The starting design is an 88-residue minibinder that lays three helices and their adjoining loops against a sequence from an SDR family NAD(P)-dependent oxidoreductase of Mycobacteriales. All structures and binding outcomes described here are computed predictions, not measurements.

Target sequence: MTNTATFTTLITGVSSGLGAELARQSAALGHDLALCARRTDRLDELATEITASNPSVTVRTYALDVTEGDAVREVFRTADADAGGLDRI

Starting binder: SNRHEMVFSLMQLPNIPGATKADVDDYLADHAKLSDDQLKDYVSDMKEVFDKRGMSLARDIRDVLRNNAGYFSDKTKALLRRMAELAD

Predicted starting complex, target first:
């Protein structure tokens, strides 16, 4: 098993083309991902693409509205726990 | 160093070929719309993650600004400076 990623990257702007490209590049470096956006349909599509291209990488998706402070706190806490530690945001 | 630090995602954006200042502004569009109080809450939540790892969010944002200032629009620089102040 080669999924020994020691770093997990959380990305909040995945709806944008640049955010999606950041996600692809981070996965190519072996990072597990926590992908966040207000709408999860595009997240699920991206997660499927990245997993197909990087089978050893774990991709998790979270619905997140950055205007909702309590929700942001819970997503960051949940993503941190799920990953055993977030390394990049 | 090749070791990944807990850093704001923007540290990686200058490495994306063809990325423009407008692309970065678009990446940050939702953050740029936050009120100062909302931004403070967001930064506080992010800082908590950094603090758990013994890292300084404020320092990392300032390093991104120092190393990549020519890459960012004035709007993005203003946002990042404010975030660093709130993370102090």

The binder's N-terminal loop and the start of helix 1 run beside target Phe7, Leu10 and the stretch from Leu86 to Ile89. Binder Leu13, Ile16, Ala19 and Val24 gather around Leu18 on a target helix, with binder Tyr27 nearby. Helix 3 crosses target Val66, Val72, Arg73 and Phe76. Each variant is made from, and compared with, the best design so far, called the template.

The Tyr42→Thr variant, altered in helix 3, is severely impaired in predicted binding. In the template, the tyrosine rests against target Val66, Val72 and Phe76; with threonine, the binder cannot be placed reliably on the target. A short, β-branched side chain probably cannot span this hydrophobic patch, and it is also less suited to a helix. Tyr42 stays.

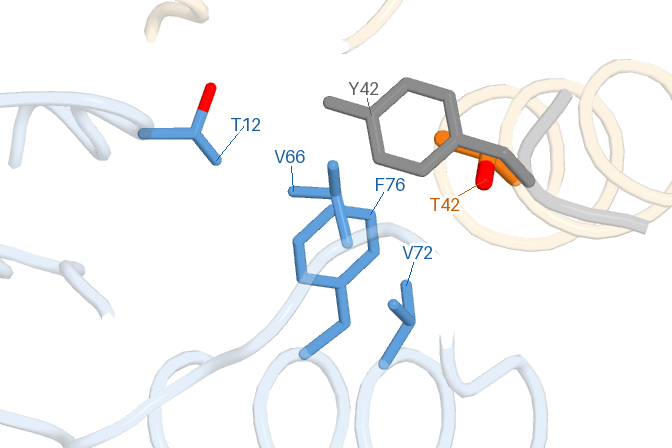
Tyr42→Thr, with the old side chain in gray, the new one in orange, and target Thr12, Val66, Val72 and Phe76 in blue. Here and below, any dashes link polar atoms that lie close in one sampled model; the text goes by what most predictions agree on, which may be fewer bonds.

With Leu13→Phe in helix 1 and Met46→Pro in helix 3, the modelled association deteriorates. Each position keeps its partner, target Leu18 and Ile89 respectively, but binder Tyr42 leaves target Val72 and Phe76 and forms a hydrogen bond to target Thr12. Proline lacks the amide hydrogen a helix needs and may distort helix 3, although its effect cannot be separated from that of the phenylalanine.

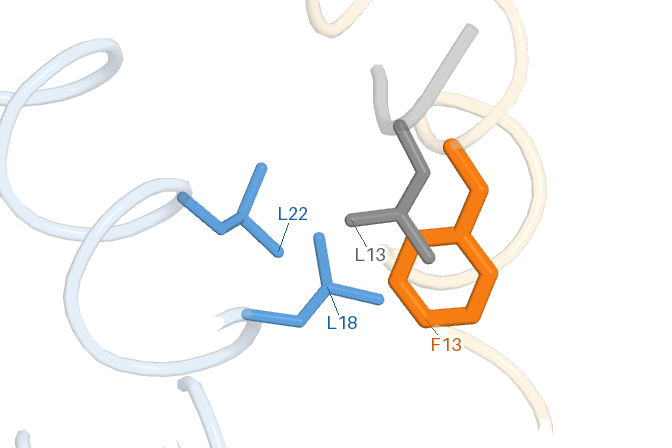
Leu13→Phe beside target Leu18 and Leu22.

The Ile16→Trp variant, changed in the loop after helix 1, is predicted to associate less readily than the template. Isoleucine touches target Leu18, Glu21 and Leu22, whereas tryptophan retains only Leu18. The broad, rigid indole seems to fit poorly among these helical side chains, and new contacts along binder helix 3 do not compensate.

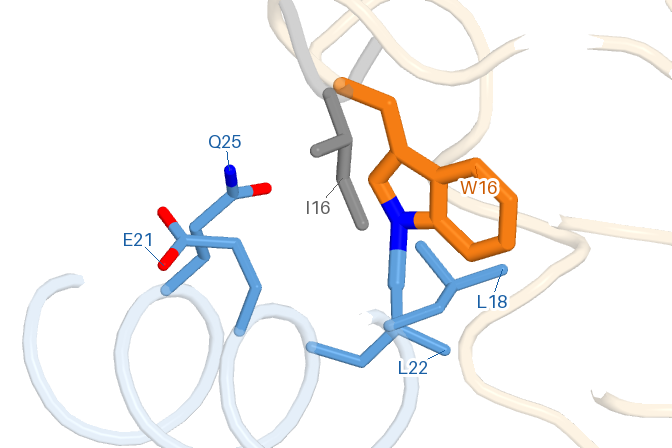
Ile16→Trp with target Leu18, Glu21, Leu22 and Gln25.

The sequence containing the loop substitutions Arg3→Leu and Ile16→Ala is expected to bind far more loosely. The original arginine lies against target Phe7 and the isoleucine against the target's Leu18 helix, but the variant yields no dependable bound arrangement. Alanine may be too small to fill the isoleucine's place, though either substitution could be responsible. The starting design remains the template.

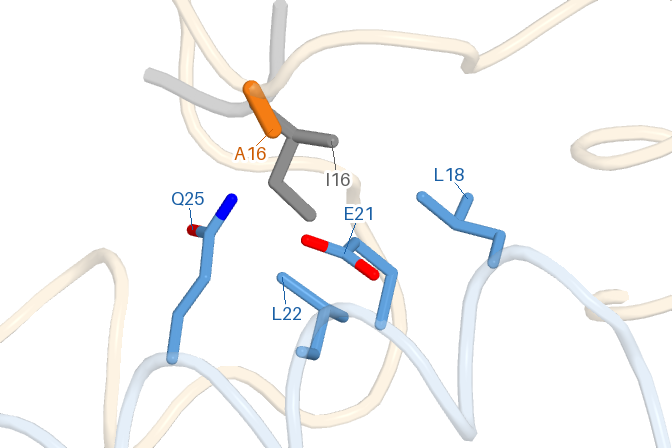
Ile16→Ala with target Leu18, Glu21, Leu22 and Gln25.

When Met11→Asp is applied to helix 1, predicted binding rises sharply. Methionine has no lasting contact with the target, while aspartate forms a salt bridge with target Arg88. Nearby, binder Ser9 settles against the same arginine, and binder Val7 gains a backbone hydrogen bond with target Asp87. The new charge pair plausibly anchors this whole segment. The variant becomes the template.

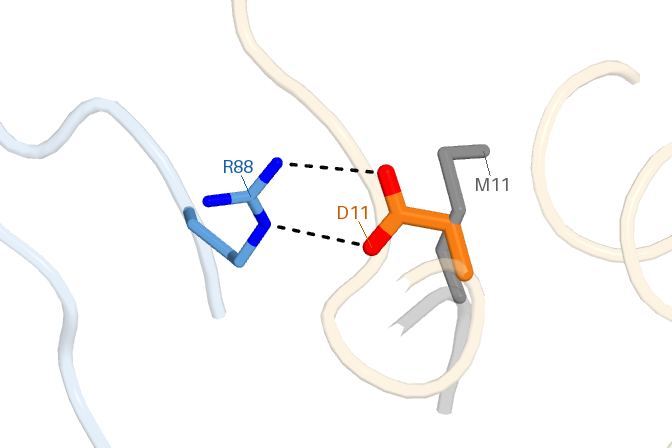
Met11→Asp and target Arg88.

The Glu5→Tyr variant, altered in the N-terminal loop, shows improved binding in the model. Glutamate only grazes target Asp87, whereas tyrosine lies against it, probably adding contact surface while removing a repulsion between like charges. The backbone pairing also shifts: binder Val7 releases target Asp87, and binder Phe8 bonds with target Ile89. Tyr5 is carried forward alongside Asp11.

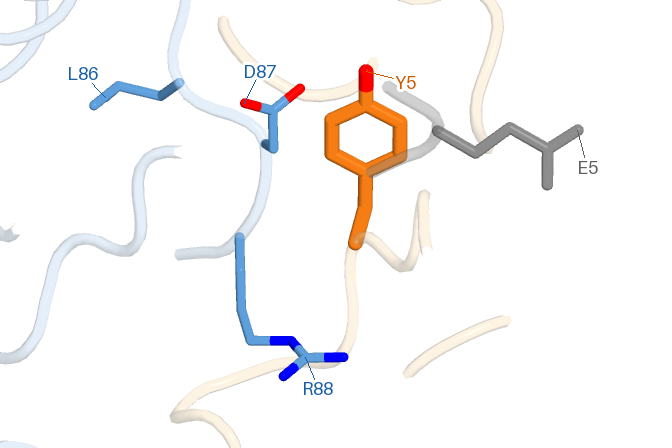
Glu5→Tyr near target Leu86, Asp87 and Arg88, with the old binder laid onto the new pose.

With Asp45→Leu in helix 3 and Arg53→Asp in the following loop, the computed association improves. Leucine gives up a hydrogen bond to the backbone of target Arg73 but still touches target Val72, Arg73 and Phe76, a largely nonpolar surface that should suit it better than a carboxylate. Position 53 loses both its salt bridge to target Asp87 and its hydrogen bond to the backbone of target Leu86.

Meanwhile, binder Tyr5 reaches target Phe7, the backbone of binder Met6 bonds to target Arg88, and the pairing with target Ile89 passes from binder Phe8 to Val7. Neither substitution can be credited alone, and both enter the template.

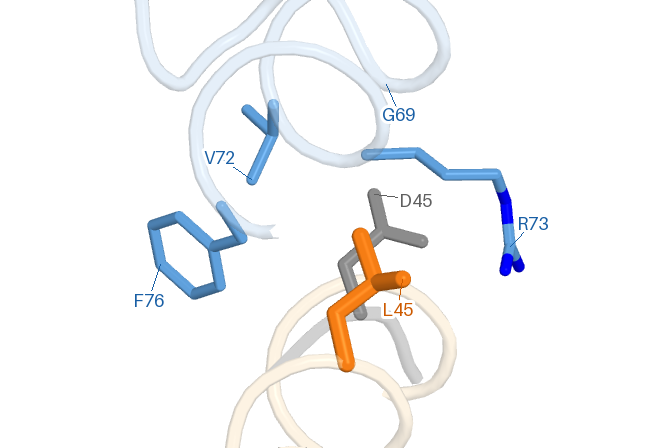
Asp45→Leu among target Gly69, Val72, Arg73 and Phe76.

The Phe8→Met variant, changed in the N-terminal loop, is predicted to associate much less readily. Phenylalanine makes only glancing contact with target Arg88 and Ile89. Methionine gains a backbone hydrogen bond with Ile89, but binder Ser9 loses a bond to that residue, and binder Tyr5 and Val49 part from target Phe7 and Phe76, respectively. The phenyl ring may help shape the loop so that other residues can engage.

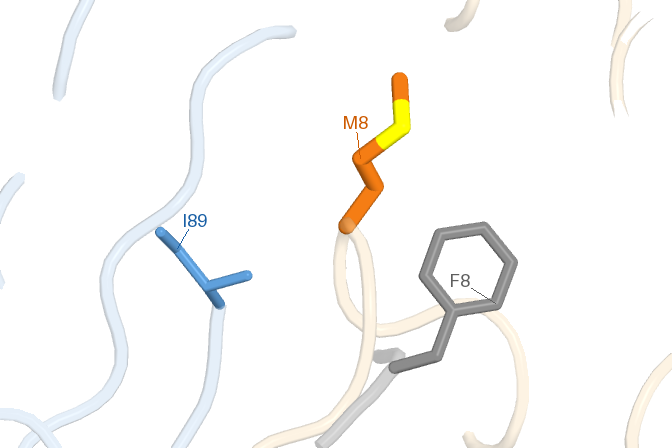
Phe8→Met beside target Ile89, with the old binder superimposed on the new pose.

The sequence containing Tyr27→Met in helix 2 binds far more loosely in the model. Tyrosine covers target Gly13, Leu18, Gly19 and Leu22, and methionine keeps all of these except Gly13. Glycines leave the backbone exposed, and a flat ring probably covers such a surface better than a thin, flexible chain. A new hydrogen bond from binder His31 to target Thr12 does not make up the difference.

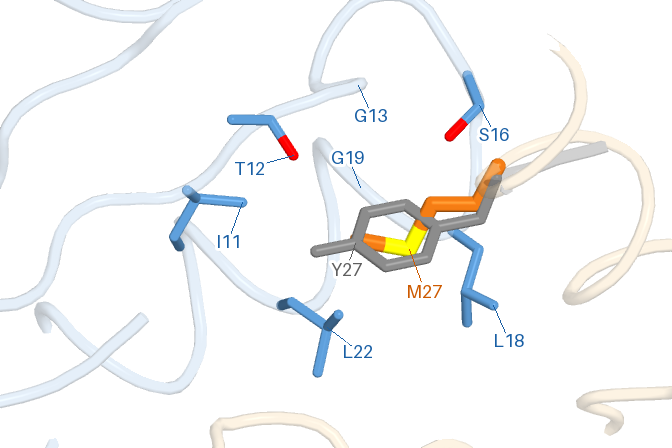
Tyr27→Met with target Gly13, Leu18, Gly19, Leu22 and their neighbors.

If Leu13→Arg is introduced into helix 1, predicted binding goes down. Leucine sits against target Leu18, which arginine scarcely brushes. Binder Gln12 picks up contacts with target Leu22 and Arg88, but these apparently do not repay the loss of a well-matched nonpolar pair. The template keeps Leu13.

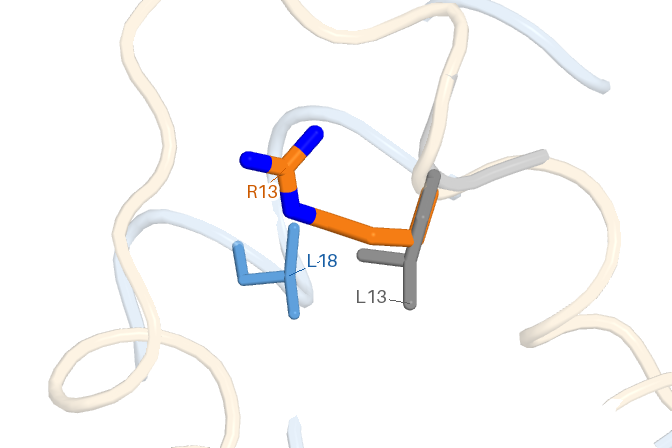
Leu13→Arg and target Leu18.

The Asp11→Glu variant, also in helix 1, is strongly impaired in computed binding. The charge is the same, yet the salt bridge to target Arg88 disappears. So do the backbone hydrogen bonds of binder Met6 and Val7, and the contact of binder Tyr5 with target Asp87. An extra methylene seems to misplace the carboxylate or leave it too mobile, which suggests that this site depends on reach as well as charge.

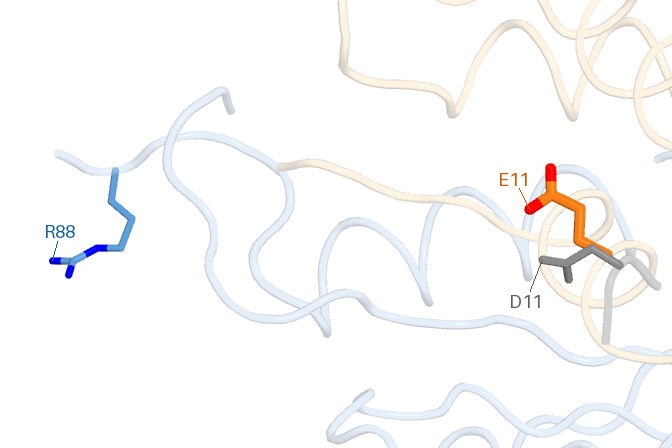
Asp11→Glu and target Arg88.

With the loop substitutions Val7→Tyr and Ile16→His, the modelled association deteriorates greatly. Position 7 exchanges its backbone pairing with target Ile89 for contact with target Arg88. Histidine touches the polar target residues Glu21 and Gln25, leaving the isoleucine's nonpolar partners, Leu18 and Leu22. Separate parts of the interface are disturbed together, so the cost cannot be apportioned, and neither substitution is kept.

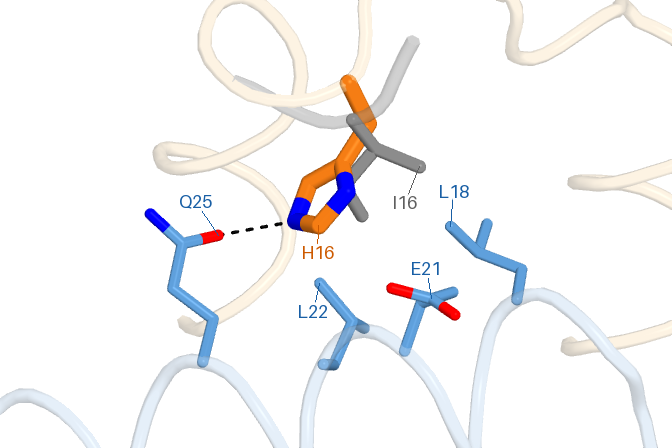
Ile16→His with target Leu18, Glu21, Leu22 and Gln25.

The Val7→Ile variant is expected to associate far less readily than the template. Valine's backbone bond with target Ile89 is lost, and isoleucine finds no stable partner. Binder Asn15 and Phe50 also let go of target Gln25 and Asp87, respectively. The loop may have little room for added bulk, but the contacts do not show why so small a change costs so much.

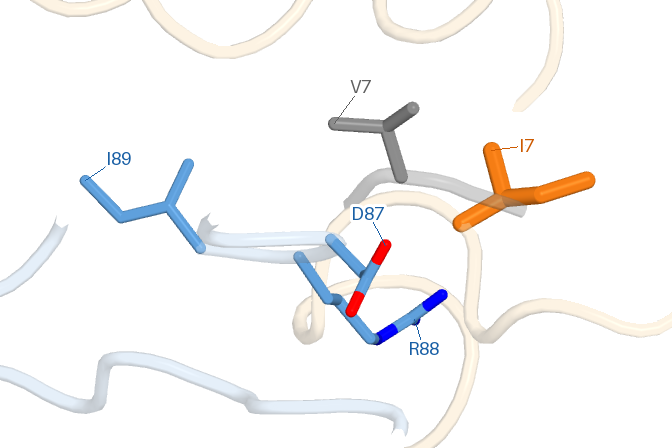
Val7→Ile alongside target Asp87, Arg88 and Ile89.

The sequence containing Leu13→Trp in helix 1 is predicted to bind more loosely. Tryptophan touches target Leu18 as leucine does, and binder Tyr5 gains a contact with target Arg88, so the contacts leave the decline unexplained. Taken with the arginine variant, the result suggests a preference for a nonpolar side chain of moderate size.

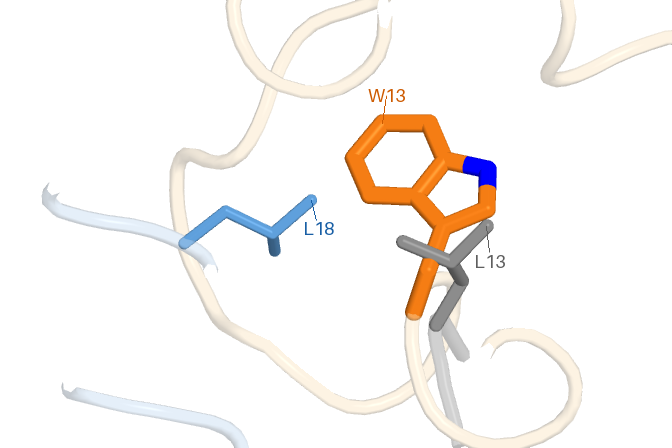
Leu13→Trp and target Leu18.

When Ile16→Tyr in the loop and Tyr27→Asn in helix 2 are applied together, computed binding falls steeply. Of the isoleucine's partners, the new tyrosine keeps only target Glu21. Asparagine forms hydrogen bonds to target Ser16 and the backbone of target Thr12 and Gly13; it still touches target Leu18 but leaves Gly19 and Leu22. Such bonds replace ones made with water and may not repay the lost nonpolar contact, though either substitution could dominate the result.

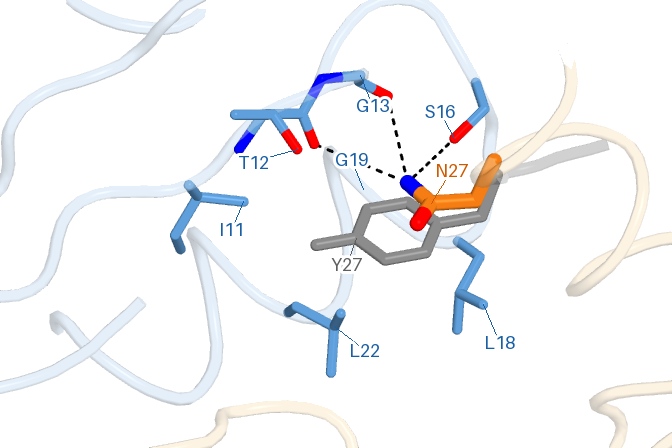
Tyr27→Asn with target Thr12, Gly13, Ser16, Leu18 and their neighbors.

The Phe8→Tyr variant is greatly impaired in predicted binding. Tyrosine engages target Ile89 more fully than phenylalanine does, through both packing and a backbone hydrogen bond. However, binder Val7 loses its own pairing with that residue, and binder Tyr5 leaves target Phe7 and Asp87. As with methionine, a local gain at position 8 appears to come at the expense of the surrounding loop.

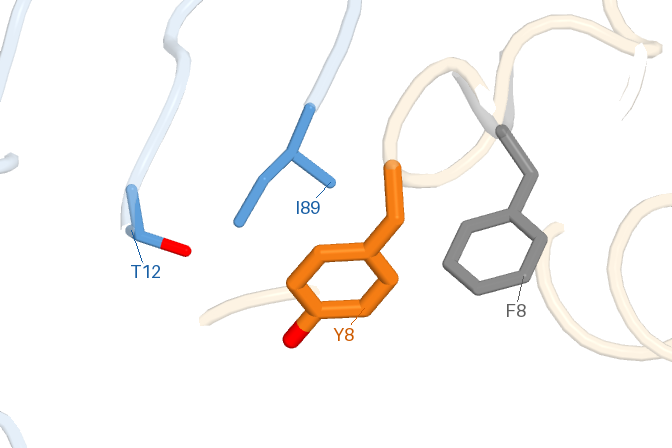
Phe8→Tyr near target Thr12 and Ile89, with the old binder laid onto the new pose.

With Tyr5→Phe and Phe8→Met, both in the N-terminal loop, the modelled association weakens sharply. The ring at position 5 keeps target Asp87 but trades target Phe7 for Arg88. Methionine again pairs with the backbone of target Ile89, while binder Met6 and Ser9 each lose a hydrogen bond. Because Phe8→Met is very costly by itself, this variant says little about the tyrosine's hydroxyl. The template is unchanged.

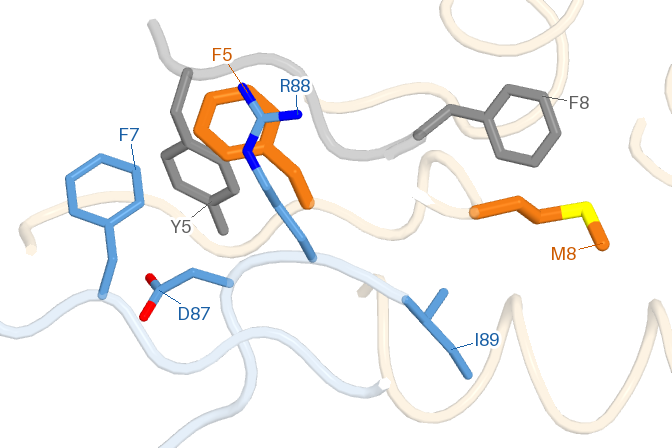
Tyr5→Phe and Phe8→Met near target Phe7, Asp87, Arg88 and Ile89, with the old binder superimposed on the new pose.

The best design overall carries Glu5→Tyr, Met11→Asp, Asp45→Leu and Arg53→Asp. It is predicted to bind far better than the starting design, and its interface is modelled with confidence.

Final binder: SNRHYMVFSLDQLPNIPGATKADVDDYLADHAKLSDDQLKDYVSLMKEVFDKDGMSLARDIRDVLRNNAGYFSDKTKALLRRMAELAD

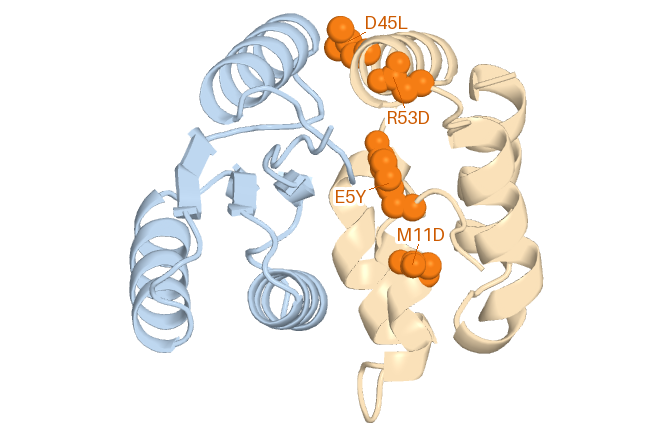
The whole final complex, with the target in pale blue, the binder in pale orange, and the side chains that differ from the start as orange spheres.

The predictions favor a binder that satisfies three regions of this target. Along target Asp87 to Ile89, they favor aspartate at binder position 11, paired with target Arg88, over either methionine or glutamate. They prefer tyrosine to glutamate at position 5, and they favor keeping binder Val7 and Phe8 in the loop that pairs with the target backbone. Even conservative substitutions at positions 7 and 8 are costly.

Around target Leu18, the predictions favor medium-sized aliphatic side chains, binder Leu13 and Ile16, with the ring of binder Tyr27 covering the target's glycines. On the patch formed by target Val66, Val72 and Phe76, they favor the large aromatic side chain of binder Tyr42. Binder Leu45 suits the same surface, although its benefit is seen only together with Asp53. The changes to avoid are bulkier or polar residues at positions 13 and 16, removal of the rings at 27 and 42, and probably proline within helix 3. A new contact is no assurance of better predicted binding when it displaces those around it.